Q: The target is the KTSC domain-containing protein from Rhizobiaceae, and the binder is a nanobody. Residues are numbered sequentially along each chain.

Target sequence: MHRIAVSSRLIAEIAYDPDRQHLDVTFQDGVVRELAQVPTKTVSGLLTATSPGSYYMTYIRKVFPRRDGTAASQSARTA

Starting nanobody sequence: EVQLVESGGGLVQAGGSLRLSCVASGISLSHNINAWYRQPPGNERDWVATIRKSLILYADSVKGRFTVSRDNAKNTLYLQMNSLEPEDTATYYCWDNKRKIWGQGTLVTVSS

In silico complex, binder last:
């Protein structure tokens, strides 16, 4: 996985594996969201967005399945 | 003062190769997020590839055929395009995310 710091009030860092399409999002409070089936286009959009936090909330949150369970659409965090 | 200038475009037959260059002045590309986009005739600008450090992301339509690289000493971003197809015909643009700027573009025409 490639780790990238993000300038955002919501997101501290992401880690992405383009071959597996696995995206880990670390929030400023230290919580980690582990996602699957995240296209490379979406990750590029996140990295180049004017507001990475807003991009995440609009295009990533609740869109992609979580890797740690069967119920990927349920959000456990408001961050 | 800050400028990106693309070059290396031209006419090439299907199956051929081209290498595009994007030379930056007034800004260092090292550690930046840089990207290639392309605009086919009559269409919107489409994402092609993004690079930051060791992370390189490609659009599905170009994966395996295109390679992005960056030479920090020359302050230059490259796009190596192999196995070109007529659908790759477009004006190719370089993007720097730190300054939110585009280059002027370089035209690639792929003939059948």
């Amino acid at each position: 996985m490639h780790r990238i710091a993000v300038s955002s009030r919501l997101i501290a860092e992401i880690a992405y594996d383009p071959d597996r399409q696995h995206l880990d999002v670390t929030f400023q409070d230290g919580v980690v969201r582990e996602l699957a089936q995240v296209p490379t286009k979406t990750v590029s959009g996140l990295l180049t967005a004017t507001s990475p936090g807003s991009y995440y909330m609009t295009y990533i949150r609740k869109v992609f399945p979580r890797r740690d369970g069967t119920a990927a659409s349920q959000s456990a965090r408001t961050a | 003062e800050v400028q990106l200038v693309e070059s290396g475009g031209g006419l090439v037959q299907a199956g051929g190769s081209l290498r595009l260059s994007c030379v930056a002045s007034g800004i260092s590309l090292s550690h930046n997020i840089n990207a290639w986009y392309r605009q086919p005739p009559g269409n919107e600008r489409d994402w092609v590839a993004t690079i930051r450090k060791s992370l390189i992301l490609y659009a599905d339509s170009v994966k395996g055929r295109f390679t992005v690289s960056r030479d920090n000493a020359k302050n230059t971003l490259y796009l190596q395009m192999n196995s070109l197809e007529p659908e790759d015909t477009a004006t190719y643009y370089c993007w720097d995310n730190k300054r939110k700027i585009w280059g002027q573009g370089t035209l690639v025409t792929v003939s059948s």

Every structure and outcome discussed here is a model's prediction; none has been measured in an experiment. The first variant is L55S, in CDR2. How does it compare with the starting design?

A: It is predicted to destabilize the complex by a large margin, so the starting design stays the baseline. Leu55 packs against the target's His2, Ile4 and Pro18. With Ser55 the model finds no reliable placement on the target. A likely reason is that serine is too small and polar to replace leucine's greasy contact.

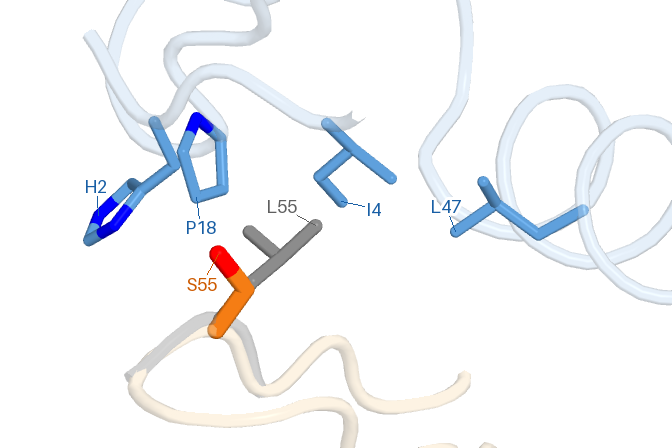
Close-up of L55S laid onto the earlier design's pose, with the old side chain gray, the new one orange and target residues His2, Ile4, Pro18 and Leu47 blue. The close-ups each come from a single predicted structure, whose polar contacts are dashed; the discussion ignores those that don't recur across predictions.

Q: Next is I33P, in CDR1. What does proline do there?

A: This variant is expected to be a much weaker binder, and the baseline is unchanged. Ile33 rests against target Leu47, whereas the proline version has no trustworthy pose. Proline is also nonpolar, so lost greasiness is an unlikely explanation; its rigid ring, which restricts the backbone, may disturb the loop.

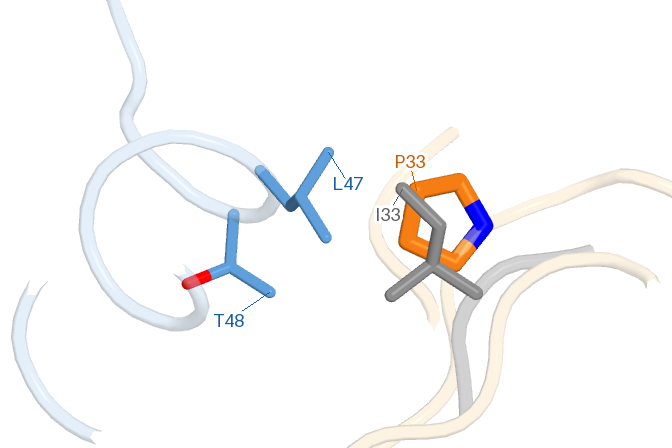
Close-up of I33P, with target residues Leu47 and Thr48 drawn.

Q: Back to CDR2 with L55Q. Glutamine is longer than serine, so does the extra reach matter?

A: It underperforms the baseline in silico, again by a wide margin, and is not kept. The leucine's packing on target His2, Ile4 and Pro18 gives way to a glutamine whose position the model cannot settle. Since glutamine is roughly as long as leucine, polarity looks like the problem in this nonpolar contact.

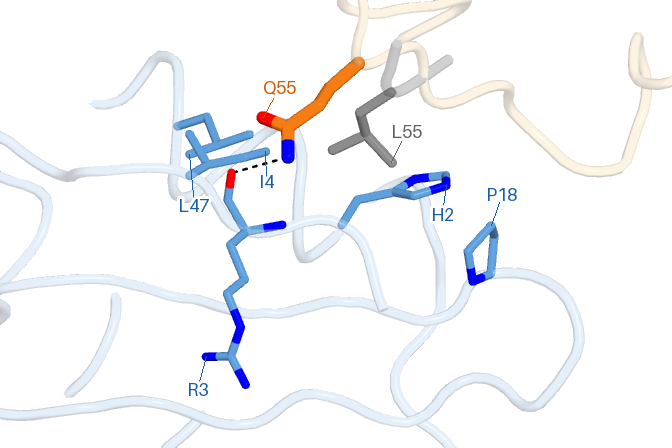
Close-up of L55Q, with target residues His2, Arg3, Ile4, Pro18 and Leu47 drawn.

Q: The next substitution is K100R, in CDR3. Both side chains are positively charged. Is there a difference?

A: Yes: K100R is predicted to bind more tightly, a plain gain, and becomes the new baseline. Lys100 makes only slight contact with target Thr48 and Ala49. Arg100 forms hydrogen bonds to the backbone of Thr48 and to Thr50. With charge unchanged, the benefit probably comes from arginine's greater capacity for hydrogen bonding.

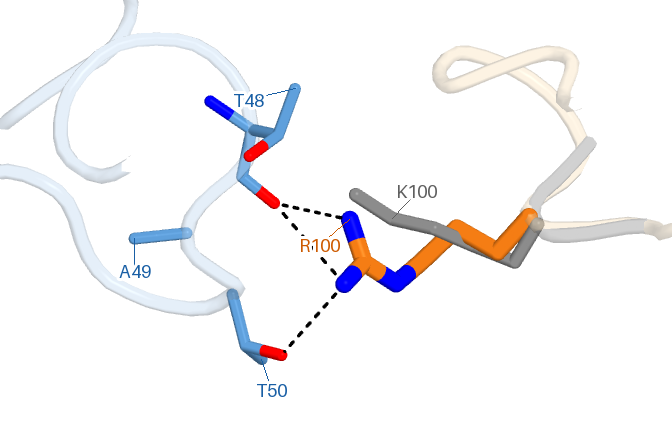
Close-up of K100R, with target residues Thr48, Ala49 and Thr50 drawn.

Q: With Arg100 in place, S54K comes next, in CDR2. What happens when a small side chain becomes long and charged?

A: Its predicted binding is essentially level with the baseline, which therefore stays as it is. Ser54 hydrogen-bonds to target His2; Lys54 packs against the same residue instead. One kind of contact seems to make up for the other.

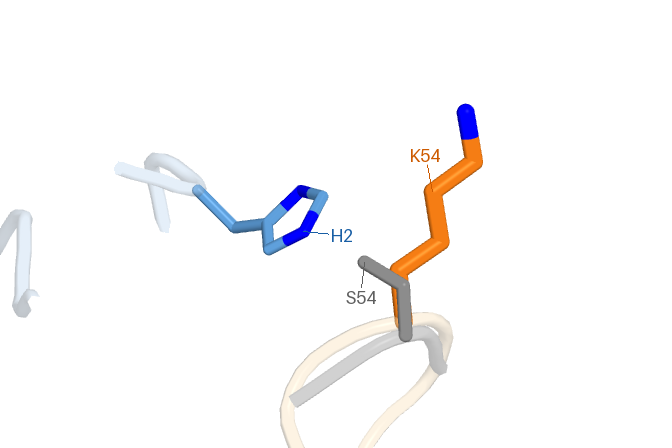
Close-up of S54K, with target residue His2 drawn.

Q: W95R replaces the tryptophan at the start of CDR3. How does this variant do?

A: It is predicted to destabilize the complex severely, and the baseline holds. Trp95 has only a marginal contact with target Thr48, so the contacts alone do not account for so large a loss. Arg95 has no dependable pose. Swapping a large aromatic group for a charged one may upset CDR3 itself, though that is an inference.

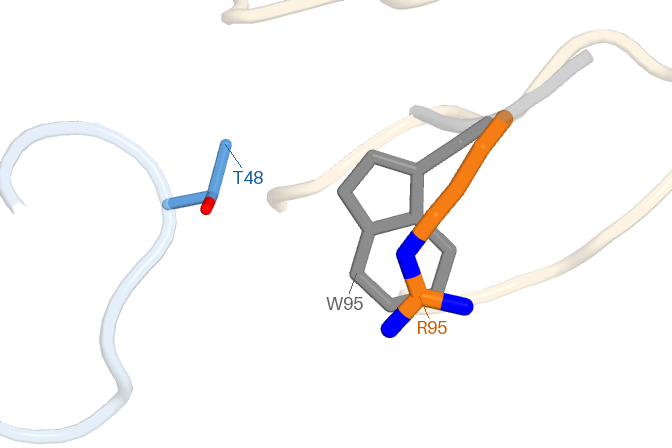
Close-up of W95R, with target residue Thr48 drawn.

Q: Position 33 returns with I33V, a much milder change than proline. Does it matter?

A: I33V outperforms the baseline in silico, by a clear step, and is carried forward. Val33 keeps the packing on target Leu47 that Ile33 had. The listed contact is the same, so it does not explain the gain; valine's slightly smaller side chain may simply fit better.

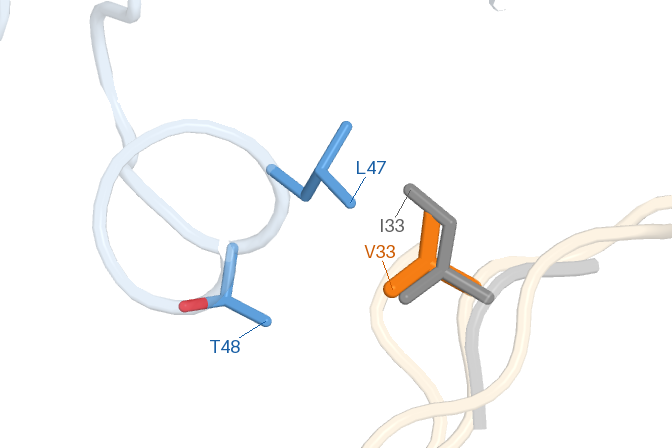
Close-up of I33V, with target residues Leu47 and Thr48 drawn.

Q: Now two substitutions together: L55M in CDR2 and N97K in CDR3. What does the pair do?

A: The double variant is expected to be a far weaker binder, so the baseline remains. Met55 keeps target Ile4 but loses His2 and Pro18, and the binder's Leu57 also loses Pro18. Lys97, by contrast, retains Asn97's hydrogen bond to the Leu47 backbone and its packing on Thr48, while adding contacts with Leu47 and Ala49. The binder's Lys63 even gains a salt bridge with target Asp19. More contacts do not rescue the design, and the pair cannot show which substitution does the harm.

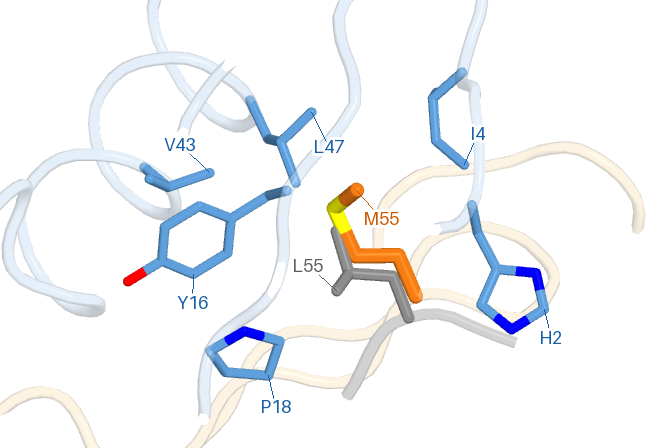
Close-up of L55M, with target residues His2, Ile4, Tyr16, Pro18, Val43 and Leu47 drawn.

Q: Another pair: L57A in CDR2 with R100Y in CDR3. How does it fare?

A: It is predicted to bind much more weakly and is set aside. Leu57 packs on target Tyr16, Pro18, Thr40, Val43 and Ser44, while Arg100 hydrogen-bonds to Thr50 and the Thr48 backbone and packs on Thr50. Neither replacement has a credible placement. Alanine offers far less nonpolar surface and tyrosine removes a positive charge, but the blame cannot be divided here.

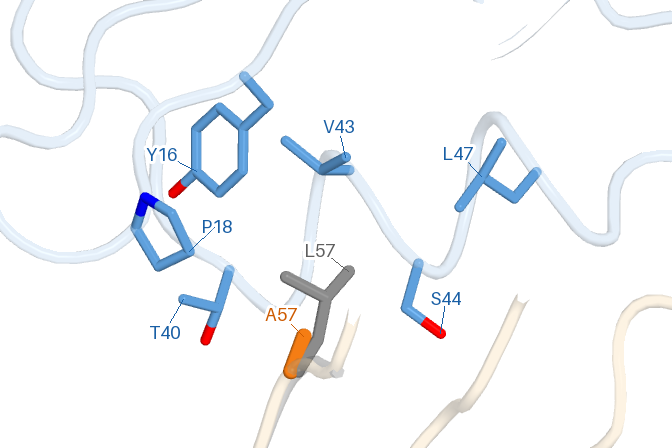
Close-up of L57A laid onto the earlier design's pose, with target residues Tyr16, Pro18, Thr40, Val43, Ser44 and Leu47 drawn.

Q: N97T tests CDR3 position 97 alone. Is asparagine needed?

A: Apparently not: the variant performs on a par with the baseline in silico, and the baseline is retained. Asn97 hydrogen-bonds to the backbone of target Leu47 and packs on Thr48. Thr97 keeps only the packing. That hydrogen bond therefore seems to add little to the prediction.

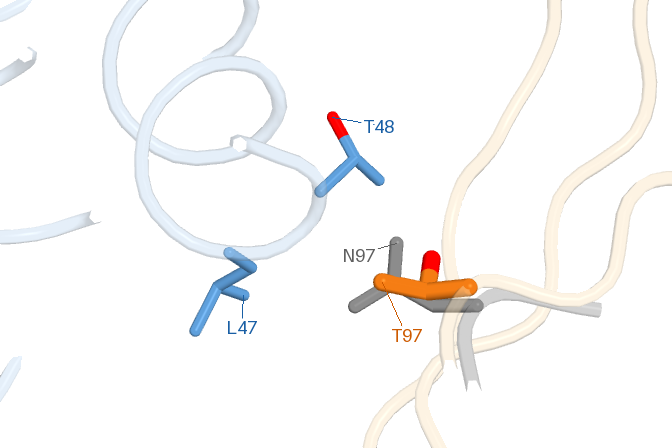
Close-up of N97T, with target residues Leu47 and Thr48 drawn.

Q: What if histidine goes in at both places, L55H and N97H?

A: The combination is predicted to destabilize the complex heavily, leaving the baseline in place. Leu55's packing on target His2, Ile4 and Pro18 and Asn97's contacts with Leu47 and Thr48 are replaced by two histidines the model cannot position with confidence. Histidine is more polar than leucine, which may hurt at 55, but the share of each substitution is unknown.

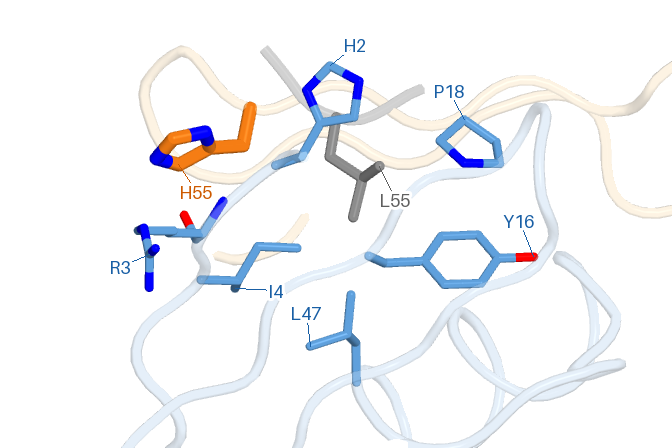
Close-up of L55H, with target residues His2, Arg3, Ile4, Tyr16, Pro18 and Leu47 drawn.

Q: R100Y now appears by itself. Can tyrosine stand in for arginine in CDR3?

A: It underperforms by a large margin in silico, and Arg100 stays in the baseline. Tyr100 still packs on target Thr50 and hydrogen-bonds to its backbone, but the bond to the Thr48 backbone is gone. Nearby, Asn97 loses its contacts with Leu47 and Thr48, while Trp95 gains packing on Thr48. Tyrosine lacks arginine's charge and has fewer hydrogen-bonding groups, a plausible reason for the loss.

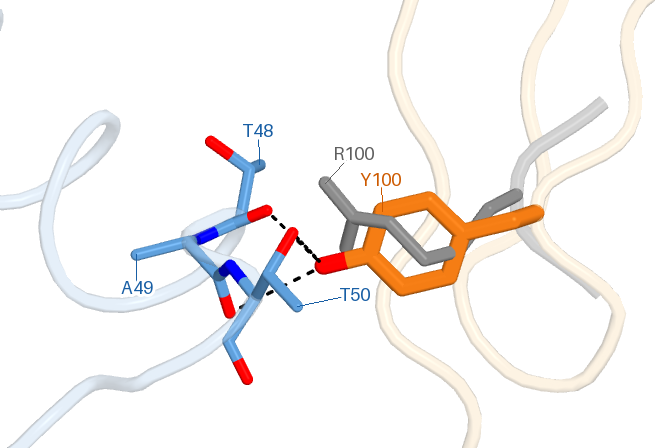
Close-up of R100Y, with target residues Thr48, Ala49 and Thr50 drawn.

Q: L57Y puts a bulky aromatic side chain at position 57 of CDR2. Does the added size help?

A: No, this variant is expected to be a much weaker binder, and the baseline stands. Leu57 touches target Tyr16, Pro18, Thr40, Val43 and Ser44; Tyr57 has no pose worth trusting. The site may be too snug for a larger ring bearing a polar hydroxyl.

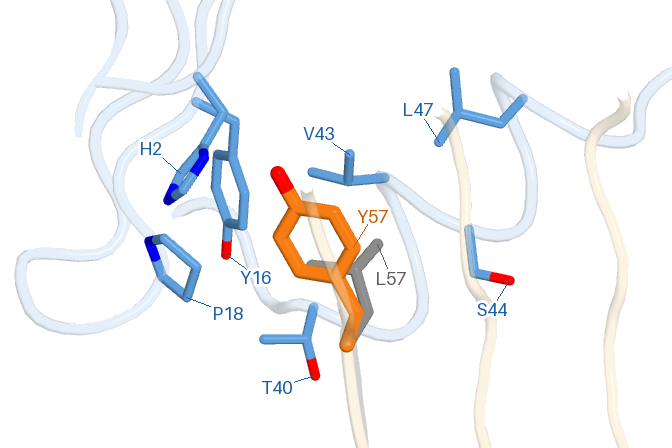
Close-up of L57Y laid onto the earlier design's pose, with target residues His2, Tyr16, Pro18, Thr40, Val43, Ser44 and Leu47 drawn.

Q: Next come T50E in CDR2 and N97R in CDR3, one adding a negative charge and the other a positive one. What is the result?

A: Together they are predicted to weaken binding greatly, so neither is adopted. The binder's Thr50 hydrogen-bonds to target Ser44, and Asn97 contacts Leu47 and Thr48. The model gives no firm position for either new side chain. Larger, charged groups may fit poorly, but the two effects cannot be separated.

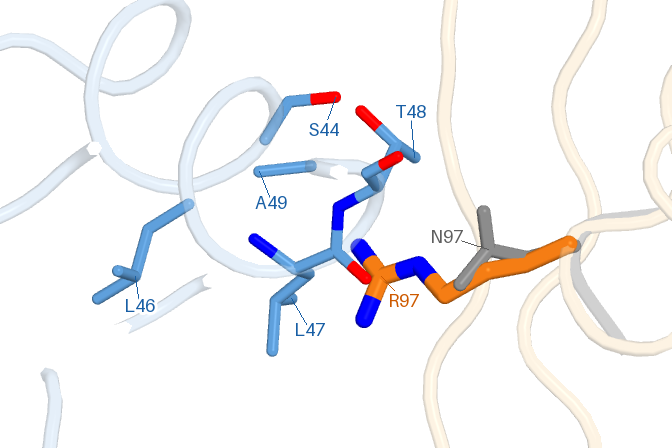
Close-up of N97R laid onto the earlier design's pose, with target residues Ser44, Leu46, Leu47, Thr48 and Ala49 drawn.

Q: W95L revisits Trp95 in CDR3 with a nonpolar replacement. Is that gentler than arginine?

A: Not by this prediction: W95L destabilizes the modelled complex by a wide margin, and the baseline is kept. Leu95 holds no lasting contact with the target, and Arg100 loses its hydrogen bond to target Thr50. As leucine is nonpolar too, the tryptophan's size or aromaticity may help support CDR3.

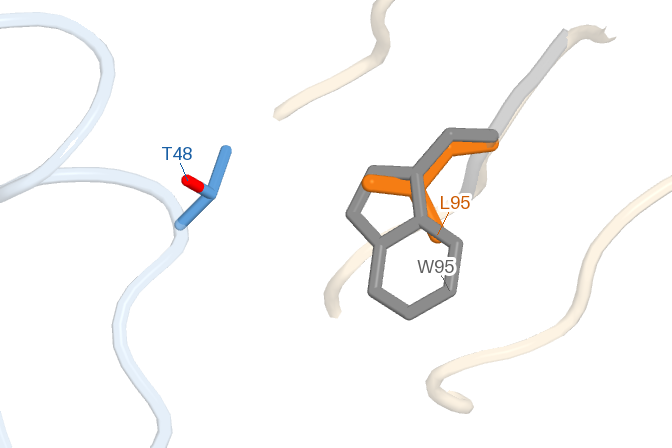
Close-up of W95L, with target residue Thr48 drawn.

Q: I56V in CDR2 is paired with R100Y in CDR3. Does the pairing change the picture?

A: It is predicted to bind far more weakly than the baseline, which does not move. Ile56 only grazes target Pro18, while Arg100 holds Thr48 and Thr50; neither substitute is placed confidently. R100Y alone already brings a large predicted loss, so the effect of I56V stays hidden.

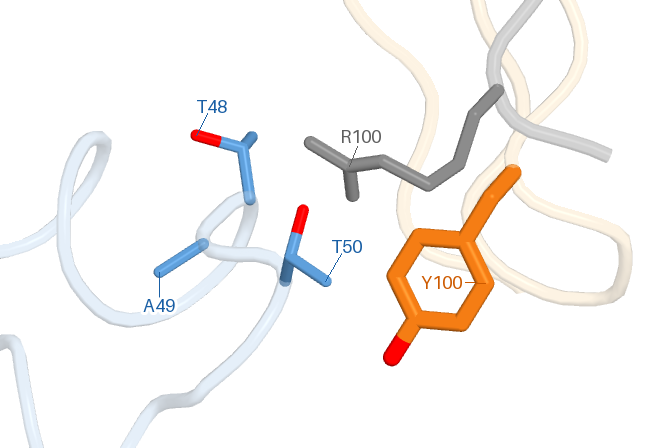
Close-up of R100Y, with target residues Thr48, Ala49 and Thr50 drawn.

Q: Another pair follows: H31G in CDR1 and R52V in CDR2. What do they do?

A: The double variant is predicted to stabilize the complex, a plain improvement, and becomes the new baseline. Residue 31 has no steady target contact as histidine or as glycine. Arg52 packs on target Ile4, and Val52 does the same. A nonpolar valine suits a nonpolar isoleucine, but the gain cannot be assigned to either substitution.

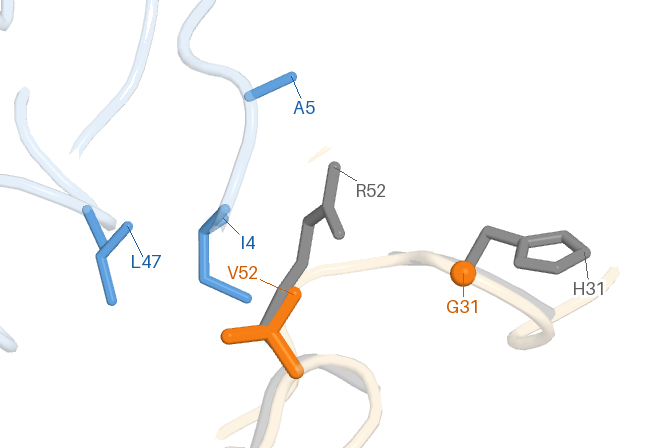
Close-up of R52V and H31G, with target residues Ile4, Ala5 and Leu47 drawn.

Q: S54Q tries a longer, uncharged side chain at position 54 of CDR2. Any effect?

A: There is no meaningful change in predicted binding, and serine is retained. Ser54 hydrogen-bonds to target His2 through both its backbone and its side chain. Gln54 keeps a hydrogen bond and adds packing on His2, while neighbouring Leu55 exchanges His2 for Tyr16. These shifts appear to balance out.

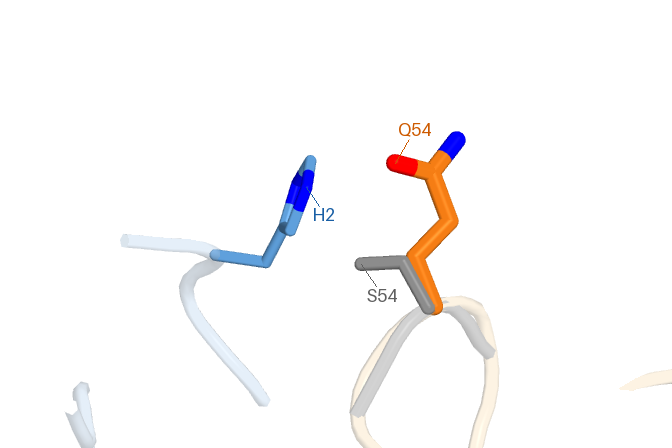
Close-up of S54Q, with target residue His2 drawn.

Q: Then S54N and L57N, both in CDR2. How does this pair compare?

A: It is expected to be a far weaker binder, and the baseline is unchanged. Ser54's bonds to target His2 and Leu57's packing on Tyr16, Thr40, Val43 and Ser44 give way to two asparagines without a reliable pose. Putting a polar side chain at 57 is a plausible cause, though the pair does not isolate it.

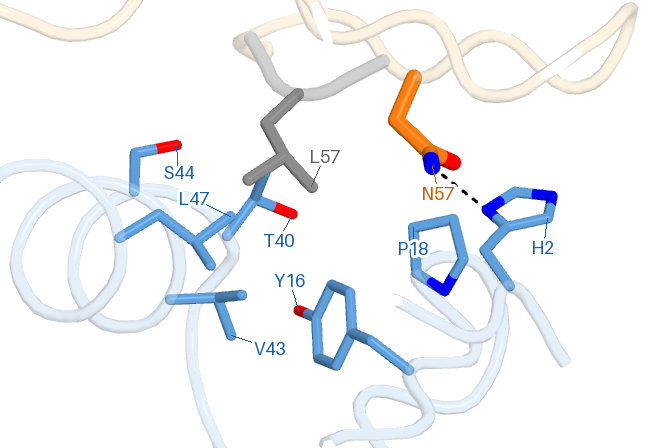
Close-up of L57N, with target residues His2, Tyr16, Pro18, Thr40, Val43, Ser44 and Leu47 drawn.

Q: Which design is best overall?

A: The one carrying K100R, I33V, H31G and R52V, which is predicted to bind far more tightly than the starting nanobody.

Best nanobody sequence: EVQLVESGGGLVQAGGSLRLSCVASGISLSGNVNAWYRQPPGNERDWVATIVKSLILYADSVKGRFTVSRDNAKNTLYLQMNSLEPEDTATYYCWDNKRRIWGQGTLVTVSS

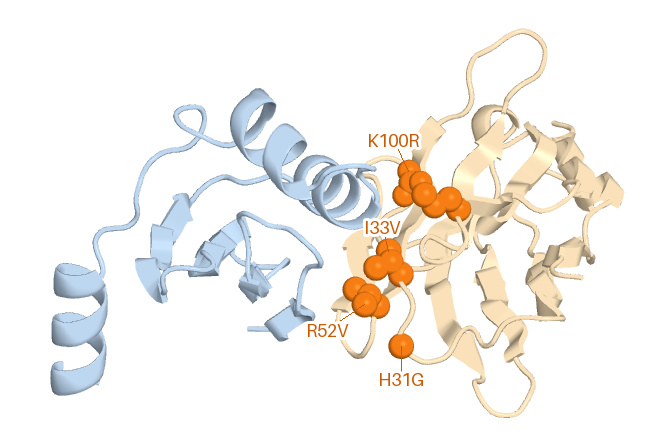
The whole final complex, with the target pale blue, the binder pale orange and the side chains that differ from the start shown as orange spheres.

Q: What does this target want from a binder?

A: The predictions favor nonpolar side chains in the middle of CDR2. Leu55 covers target His2, Ile4 and Pro18, and Leu57 covers Tyr16, Thr40, Val43 and Ser44. Serine or glutamine at 55 and tyrosine at 57 each bring large predicted losses alone; the other replacements there fail only in company, so their verdicts are less certain.

In CDR3, arginine at 100 is favored over both lysine and tyrosine, reaching target Thr48 and Thr50. Trp95 is best left alone despite its scant contact. In CDR1, a valine at 33 suits target Leu47, while proline should be avoided. Valine at 52 sits well on Ile4, but its benefit is unproven apart from H31G.

Some positions are forgiving. Serine, lysine and glutamine at 54 all serve about equally beside His2, and threonine can replace Asn97. Lysine, histidine and arginine at 97 appear only in failing pairs, as does glutamate at 50, so caution is wiser than a firm rule. Trp47 and Tyr58, which contact the target's Thr40 region, are never varied; keeping them is the safe choice, not a tested one.